Researcher: The target is an LprI family lysozyme inhibitor from the Enterobacter cloacae complex, with this sequence: MMSSPMFRQVRNIVLALLLLPPGTVSAASFTCAGVTAQDEKAICADRELSEKDVRMATTLDMLRKVVLMGGRGALQDEQAAWLQKRQACGDNTVCLSHLYDDRIDELNDQYQHIVASFNR

The starting nanobody, numbered sequentially, is: QVQLVESGGGLVQAGGSLRLSCAASRRITSSFIIAWFRQAPGKEREFVAKIKALDGSTTYGDSVKGRFTISRDNAEYLVYLQMDSLKPEDTAVYYCAAKYAVFPGPITEENGYWGQGTQVTVSS

Modeller: Every structure and change in binding here is predicted, not measured.

Researcher: Tell me if T29K/Y100K/E110Q compromises binding.

Modeller: Yes, predicted binding is compromised, and no reliable pose emerges. Originally, the binder's T29 in CDR1 hydrogen-bonds to target E106, while its CDR3 residues Y100 and E110 hydrogen-bond to target D109 and R120. No substitution can be blamed individually.

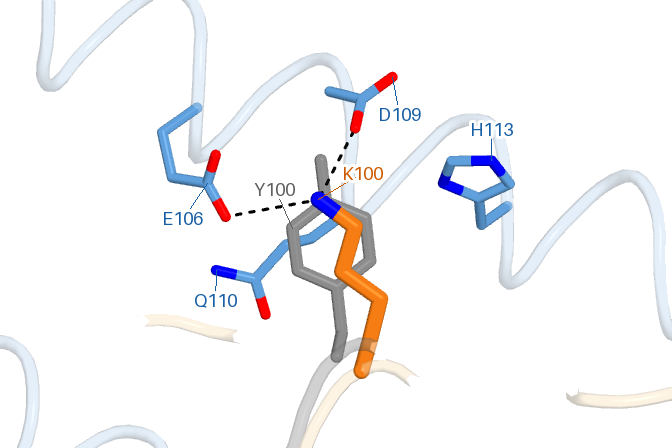
Binder substitution Y100K beside target E106, D109, Q110 and H113, with the old side chain gray, the new one orange and target residues blue. Here and below, any dashes link polar atoms that lie close in one sampled model; the text goes by what most predictions agree on, which may be fewer bonds.

Researcher: How would you characterise the impact of R26A/S31G/L54P on the bound state?

Modeller: It is predicted to be greatly destabilised, with no dependable pose. Binder R26 only grazed the target, but S31 in CDR1 hydrogen-bonded to target E78, R103 and E106, and L54 in CDR2 lay against target D77. Losing the serine hydroxyl may matter, though glycine and proline could also disturb the loops.

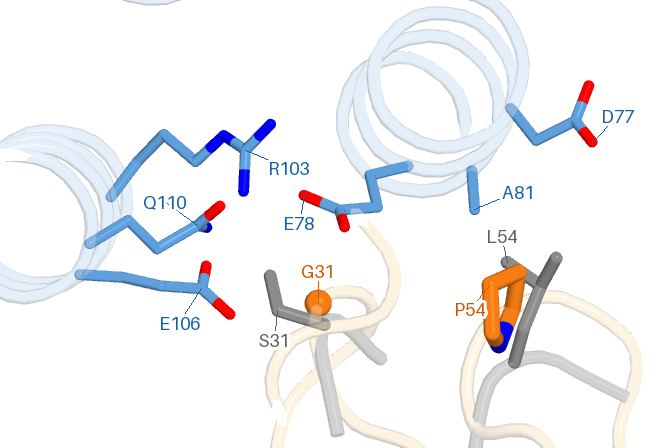
Binder substitutions S31G/L54P near target D77, E78, R103 and E106.

Researcher: Indicate whether R27T raises, lowers, or preserves binding.

Modeller: It preserves predicted binding. CDR1 gives up its salt bridge to target D102, and threonine finds no lasting partner, so that bridge appears dispensable. We keep the starting design.

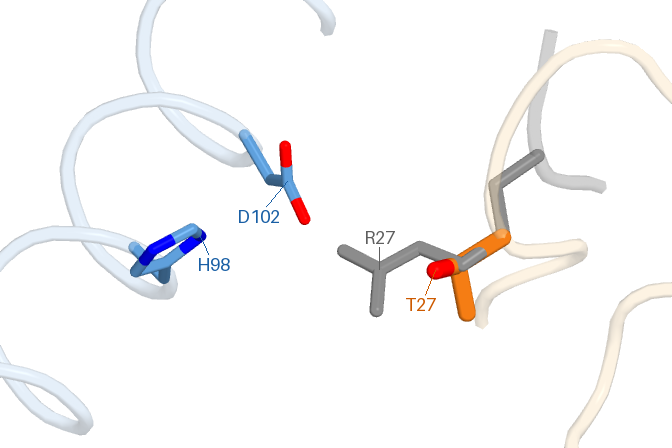
Binder substitution R27T near target H98 and D102.

Researcher: Would Y113S be a step backward?

Modeller: More like standing still, the prediction says. The CDR3 tyrosine rests against the target's H113, and serine loses that contact at little apparent cost in this design. Tyrosine stays.

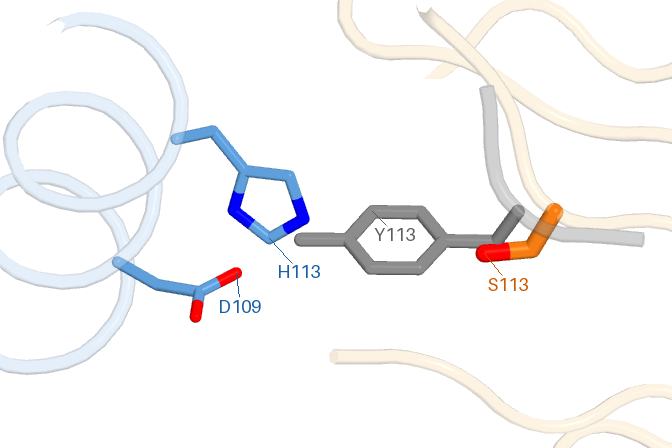
Binder substitution Y113S near target D109 and H113.

Researcher: I'm tempted to drop F32Y/V102I/P104N. Would that mean missing a better binder?

Modeller: Yes, it is predicted to bind better and becomes the working design. In CDR3, valine at 102 touched target G71 and L75; the larger isoleucine reaches V67, L75 and Q110, plausibly suiting this largely nonpolar patch. Binder positions 104 and 32 previously lacked stable contacts; now N104 meets target G70 and Y32 brushes target E106. The credit belongs to the combination.

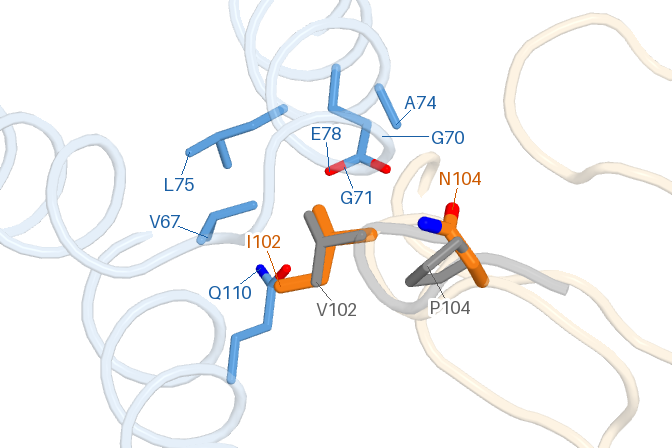
Binder substitutions V102I/P104N near target V67, G70, L75 and Q110.

Researcher: Tell me if S30A compromises binding.

Modeller: It doesn't; it strengthens predicted binding, so we carry it forward. The CDR1 serine skimmed target E78, A81 and K85, and alanine skims just E78 and A81. Elsewhere, binder N104 loses its contact with target G70. These contacts don't explain the gain.

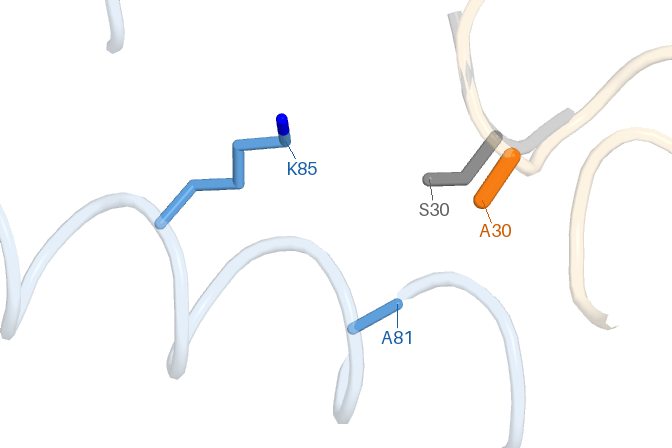
Binder substitution S30A near target A81 and K85.

Researcher: What is the impact of I102Y on the bound state?

Modeller: The modelled complex is destabilised. Tyrosine keeps isoleucine's contacts, adds target G71 and I114, and hydrogen-bonds to the backbone of target Q110. However, binder S31 loses its hydrogen bond to target R103, and binder Y100 its packing against D109. The bulky ring may shift its neighbours, so isoleucine stays.

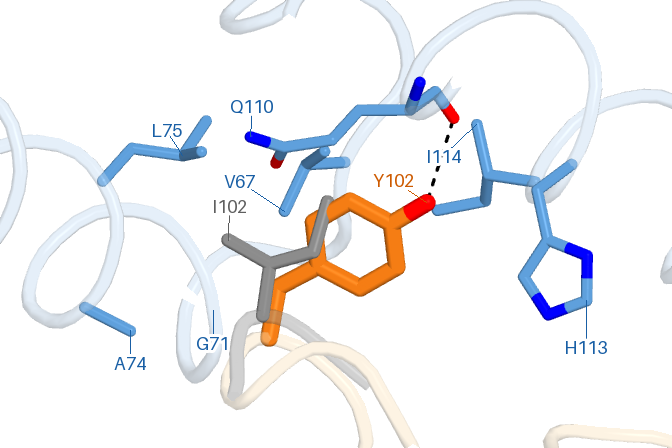
Binder substitution I102Y among target V67, G71, L75, Q110 and I114.

Researcher: Does F103L raise, lower, or preserve binding?

Modeller: It raises predicted binding and joins the working design. Like phenylalanine, this CDR3 leucine lies against target H113 and I114, but binder I102 now also reaches target L63 and I114. The smaller side chain may let its neighbour settle further into the hydrophobic patch.

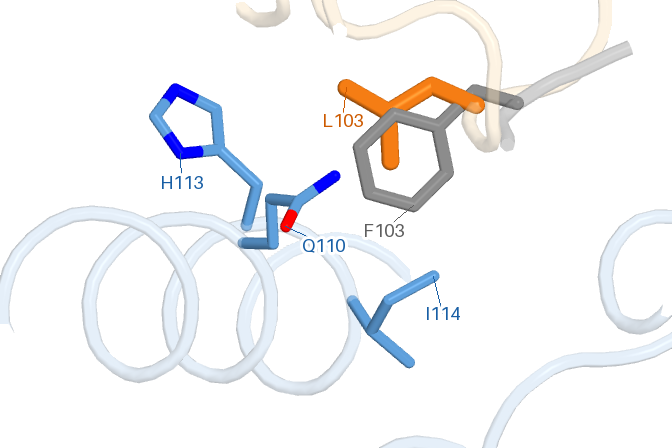
Binder substitution F103L near target Q110, H113 and I114.

Researcher: Would A30H be a step backward?

Modeller: Yes, predicted binding worsens sharply. Histidine presses on target A81, which alanine only grazed, and binder S31 stops packing against target E78. There is probably too little room beside this helix for a ring. We keep alanine.

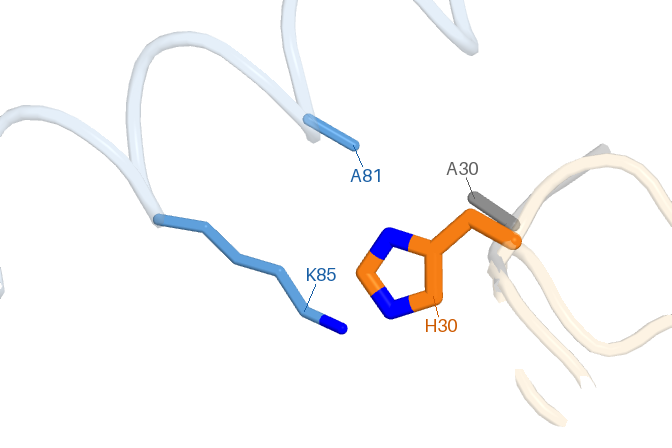
Binder substitution A30H near target A81 and K85.

Researcher: If I drop Y100L, would I miss a better binder?

Modeller: No, predicted binding declines steeply, leaving no trustworthy pose. The CDR3 tyrosine spreads across target E106, D109, Q110 and H113 and hydrogen-bonds to D109. Leucine has neither the flat ring nor the hydroxyl, and this polar surface probably rewards that pairing. Tyrosine stays.

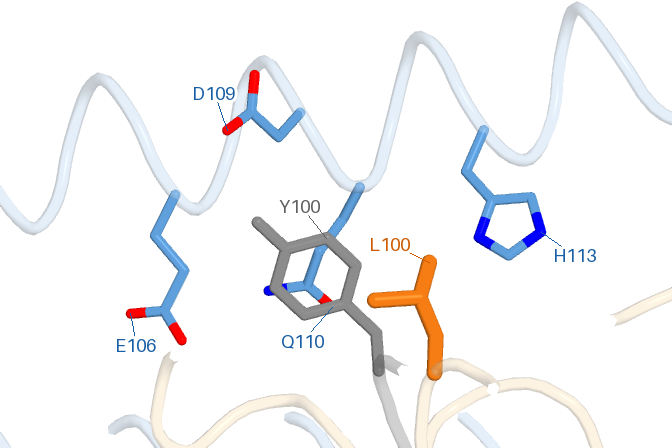
Binder substitution Y100L near target E106, D109, Q110 and H113.

Researcher: Tell me if R26H compromises binding.

Modeller: No, predicted binding is intact. In the working design this CDR1 arginine forms a salt bridge with target D105, whereas histidine makes no persistent contact. That bridge also seems optional, but with no gain we retain arginine.

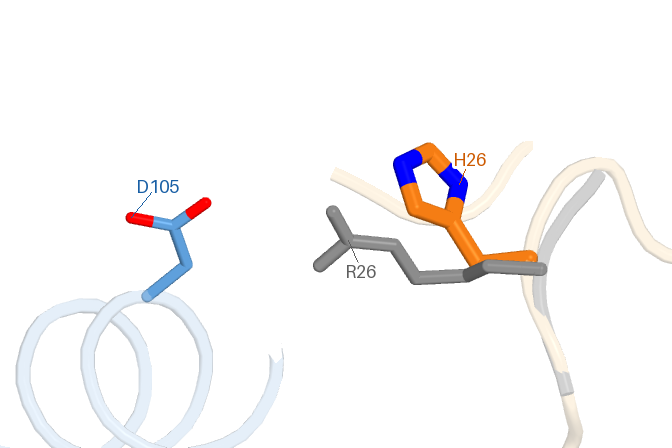
Binder substitution R26H near target D105.

Researcher: How would you characterise the impact of R26Q/T29A/L103W?

Modeller: The bound state is predicted to be severely destabilised, and its pose is uncertain. Histidine was tolerated at binder position 26, so suspicion falls more on alanine removing the hydrogen bond to target E106, or tryptophan crowding target H113 and I114. Neither is isolated, and the working design stands.

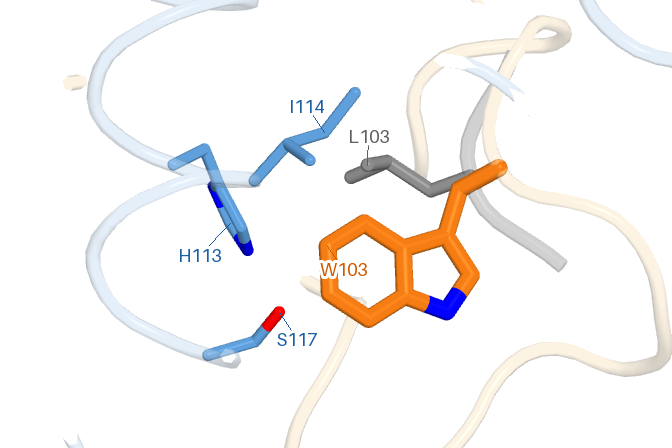
Binder substitution L103W near target H113, I114 and S117.

Researcher: Indicate whether R27I/S31A/Y100S raises, lowers, or preserves binding.

Modeller: It lowers predicted binding greatly, with no credible pose. Binder R27 by now sits near the like-charged target K85, so seems little loss. But S31A removes the hydroxyl serving target E78, R103 and E106, and Y100S removes the ring covering the target helix around D109. Either could be responsible, and we adopt nothing.

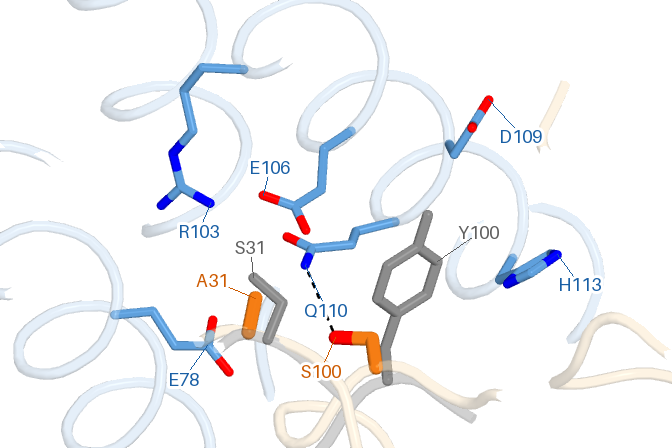
Binder substitutions S31A/Y100S near target E78, R103, E106, D109 and H113.

Researcher: Would L54I/Y100S/I102L be a step backward?

Modeller: Yes, a large one by prediction, again without a settled pose. The leucine and isoleucine swaps alter branching where the binder meets target D77 and the patch around L75. Losing binder Y100 is the likelier cause, given Y100L, but this mutant cannot separate them. We set it aside.

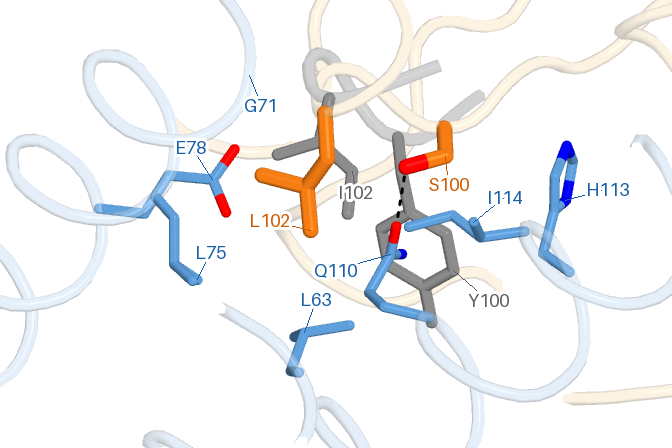
Binder substitutions I102L/Y100S near target L63, L75, Q110, H113 and I114.

Researcher: Would dropping T29R mean missing a better binder?

Modeller: No, it is expected to bind about the same. Arginine trades threonine's hydrogen bond to target E106 for salt bridges with target D102, D105 and D109. Meanwhile binder S31 loses its hydrogen bond to target R103 and its packing on E78, perhaps cancelling the benefit. Threonine stays, though positive charge here seems an unlikely explanation for the T29K/Y100K/E110Q result.

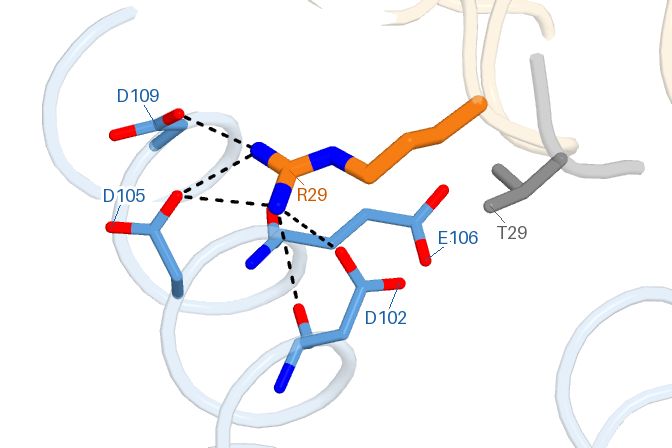
Binder substitution T29R near target D102, D105, E106 and D109.

Researcher: Tell me if Y113L compromises binding.

Modeller: Yes, predicted binding is compromised. The binder's tyrosine now hydrogen-bonds to target D109 as well as touching target H113; leucine does neither, and binder S31 changes partners. Serine was tolerated in the starting design, where that hydrogen bond was absent, so the difference may reflect either the surrounding design or leucine itself.

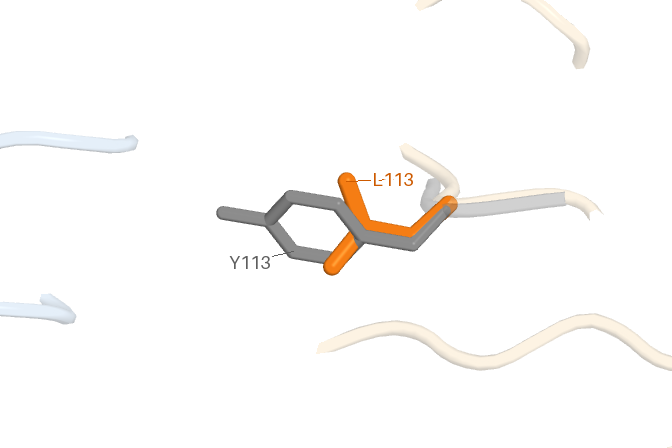
Binder substitution Y113L, with the old binder laid onto the new pose and no target residue close enough to draw.

Researcher: Which design is best overall?

Modeller: The one carrying S30A/F32Y/V102I/F103L/P104N, predicted to bind far better than the start, with a confidently modelled interface: QVQLVESGGGLVQAGGSLRLSCAASRRITASYIIAWFRQAPGKEREFVAKIKALDGSTTYGDSVKGRFTISRDNAEYLVYLQMDSLKPEDTAVYYCAAKYAILNGPITEENGYWGQGTQVTVSS

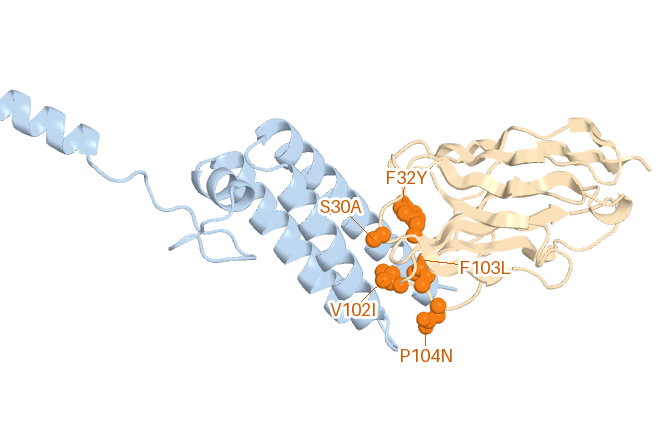
The whole final complex, with the target pale blue, the binder pale orange and side chains that differ from the start as orange spheres.

Researcher: What does this target want from a binder?

Modeller: The predictions favor tyrosine at binder position 100, lying across the target helix from E106 to H113 and hydrogen-bonding to D109. Every mutant replacing it fares worse. Beside it, they favor medium-sized aliphatic side chains, I102 and L103, against target L63, L75, H113 and I114; rings do less well at both positions. The binder's Y113 is worth retaining once it reaches target D109.

In CDR1, they favor a small residue at 30, preferably alanine, and keeping S31 to hydrogen-bond with target E78, R103 and E106, although serine is never replaced alone. Position 29 accepts threonine or arginine against the target's acidic surface. Binder L54, E76 and E110 contact target D77, K85 and R120 respectively, but their individual worth is untested.

Avoid bulk at binder positions 30 and 102, and avoid chasing salt bridges from 26, 27 or 29, which barely move predicted binding. Extra contacts seem to bring little when they unsettle those the binder already makes.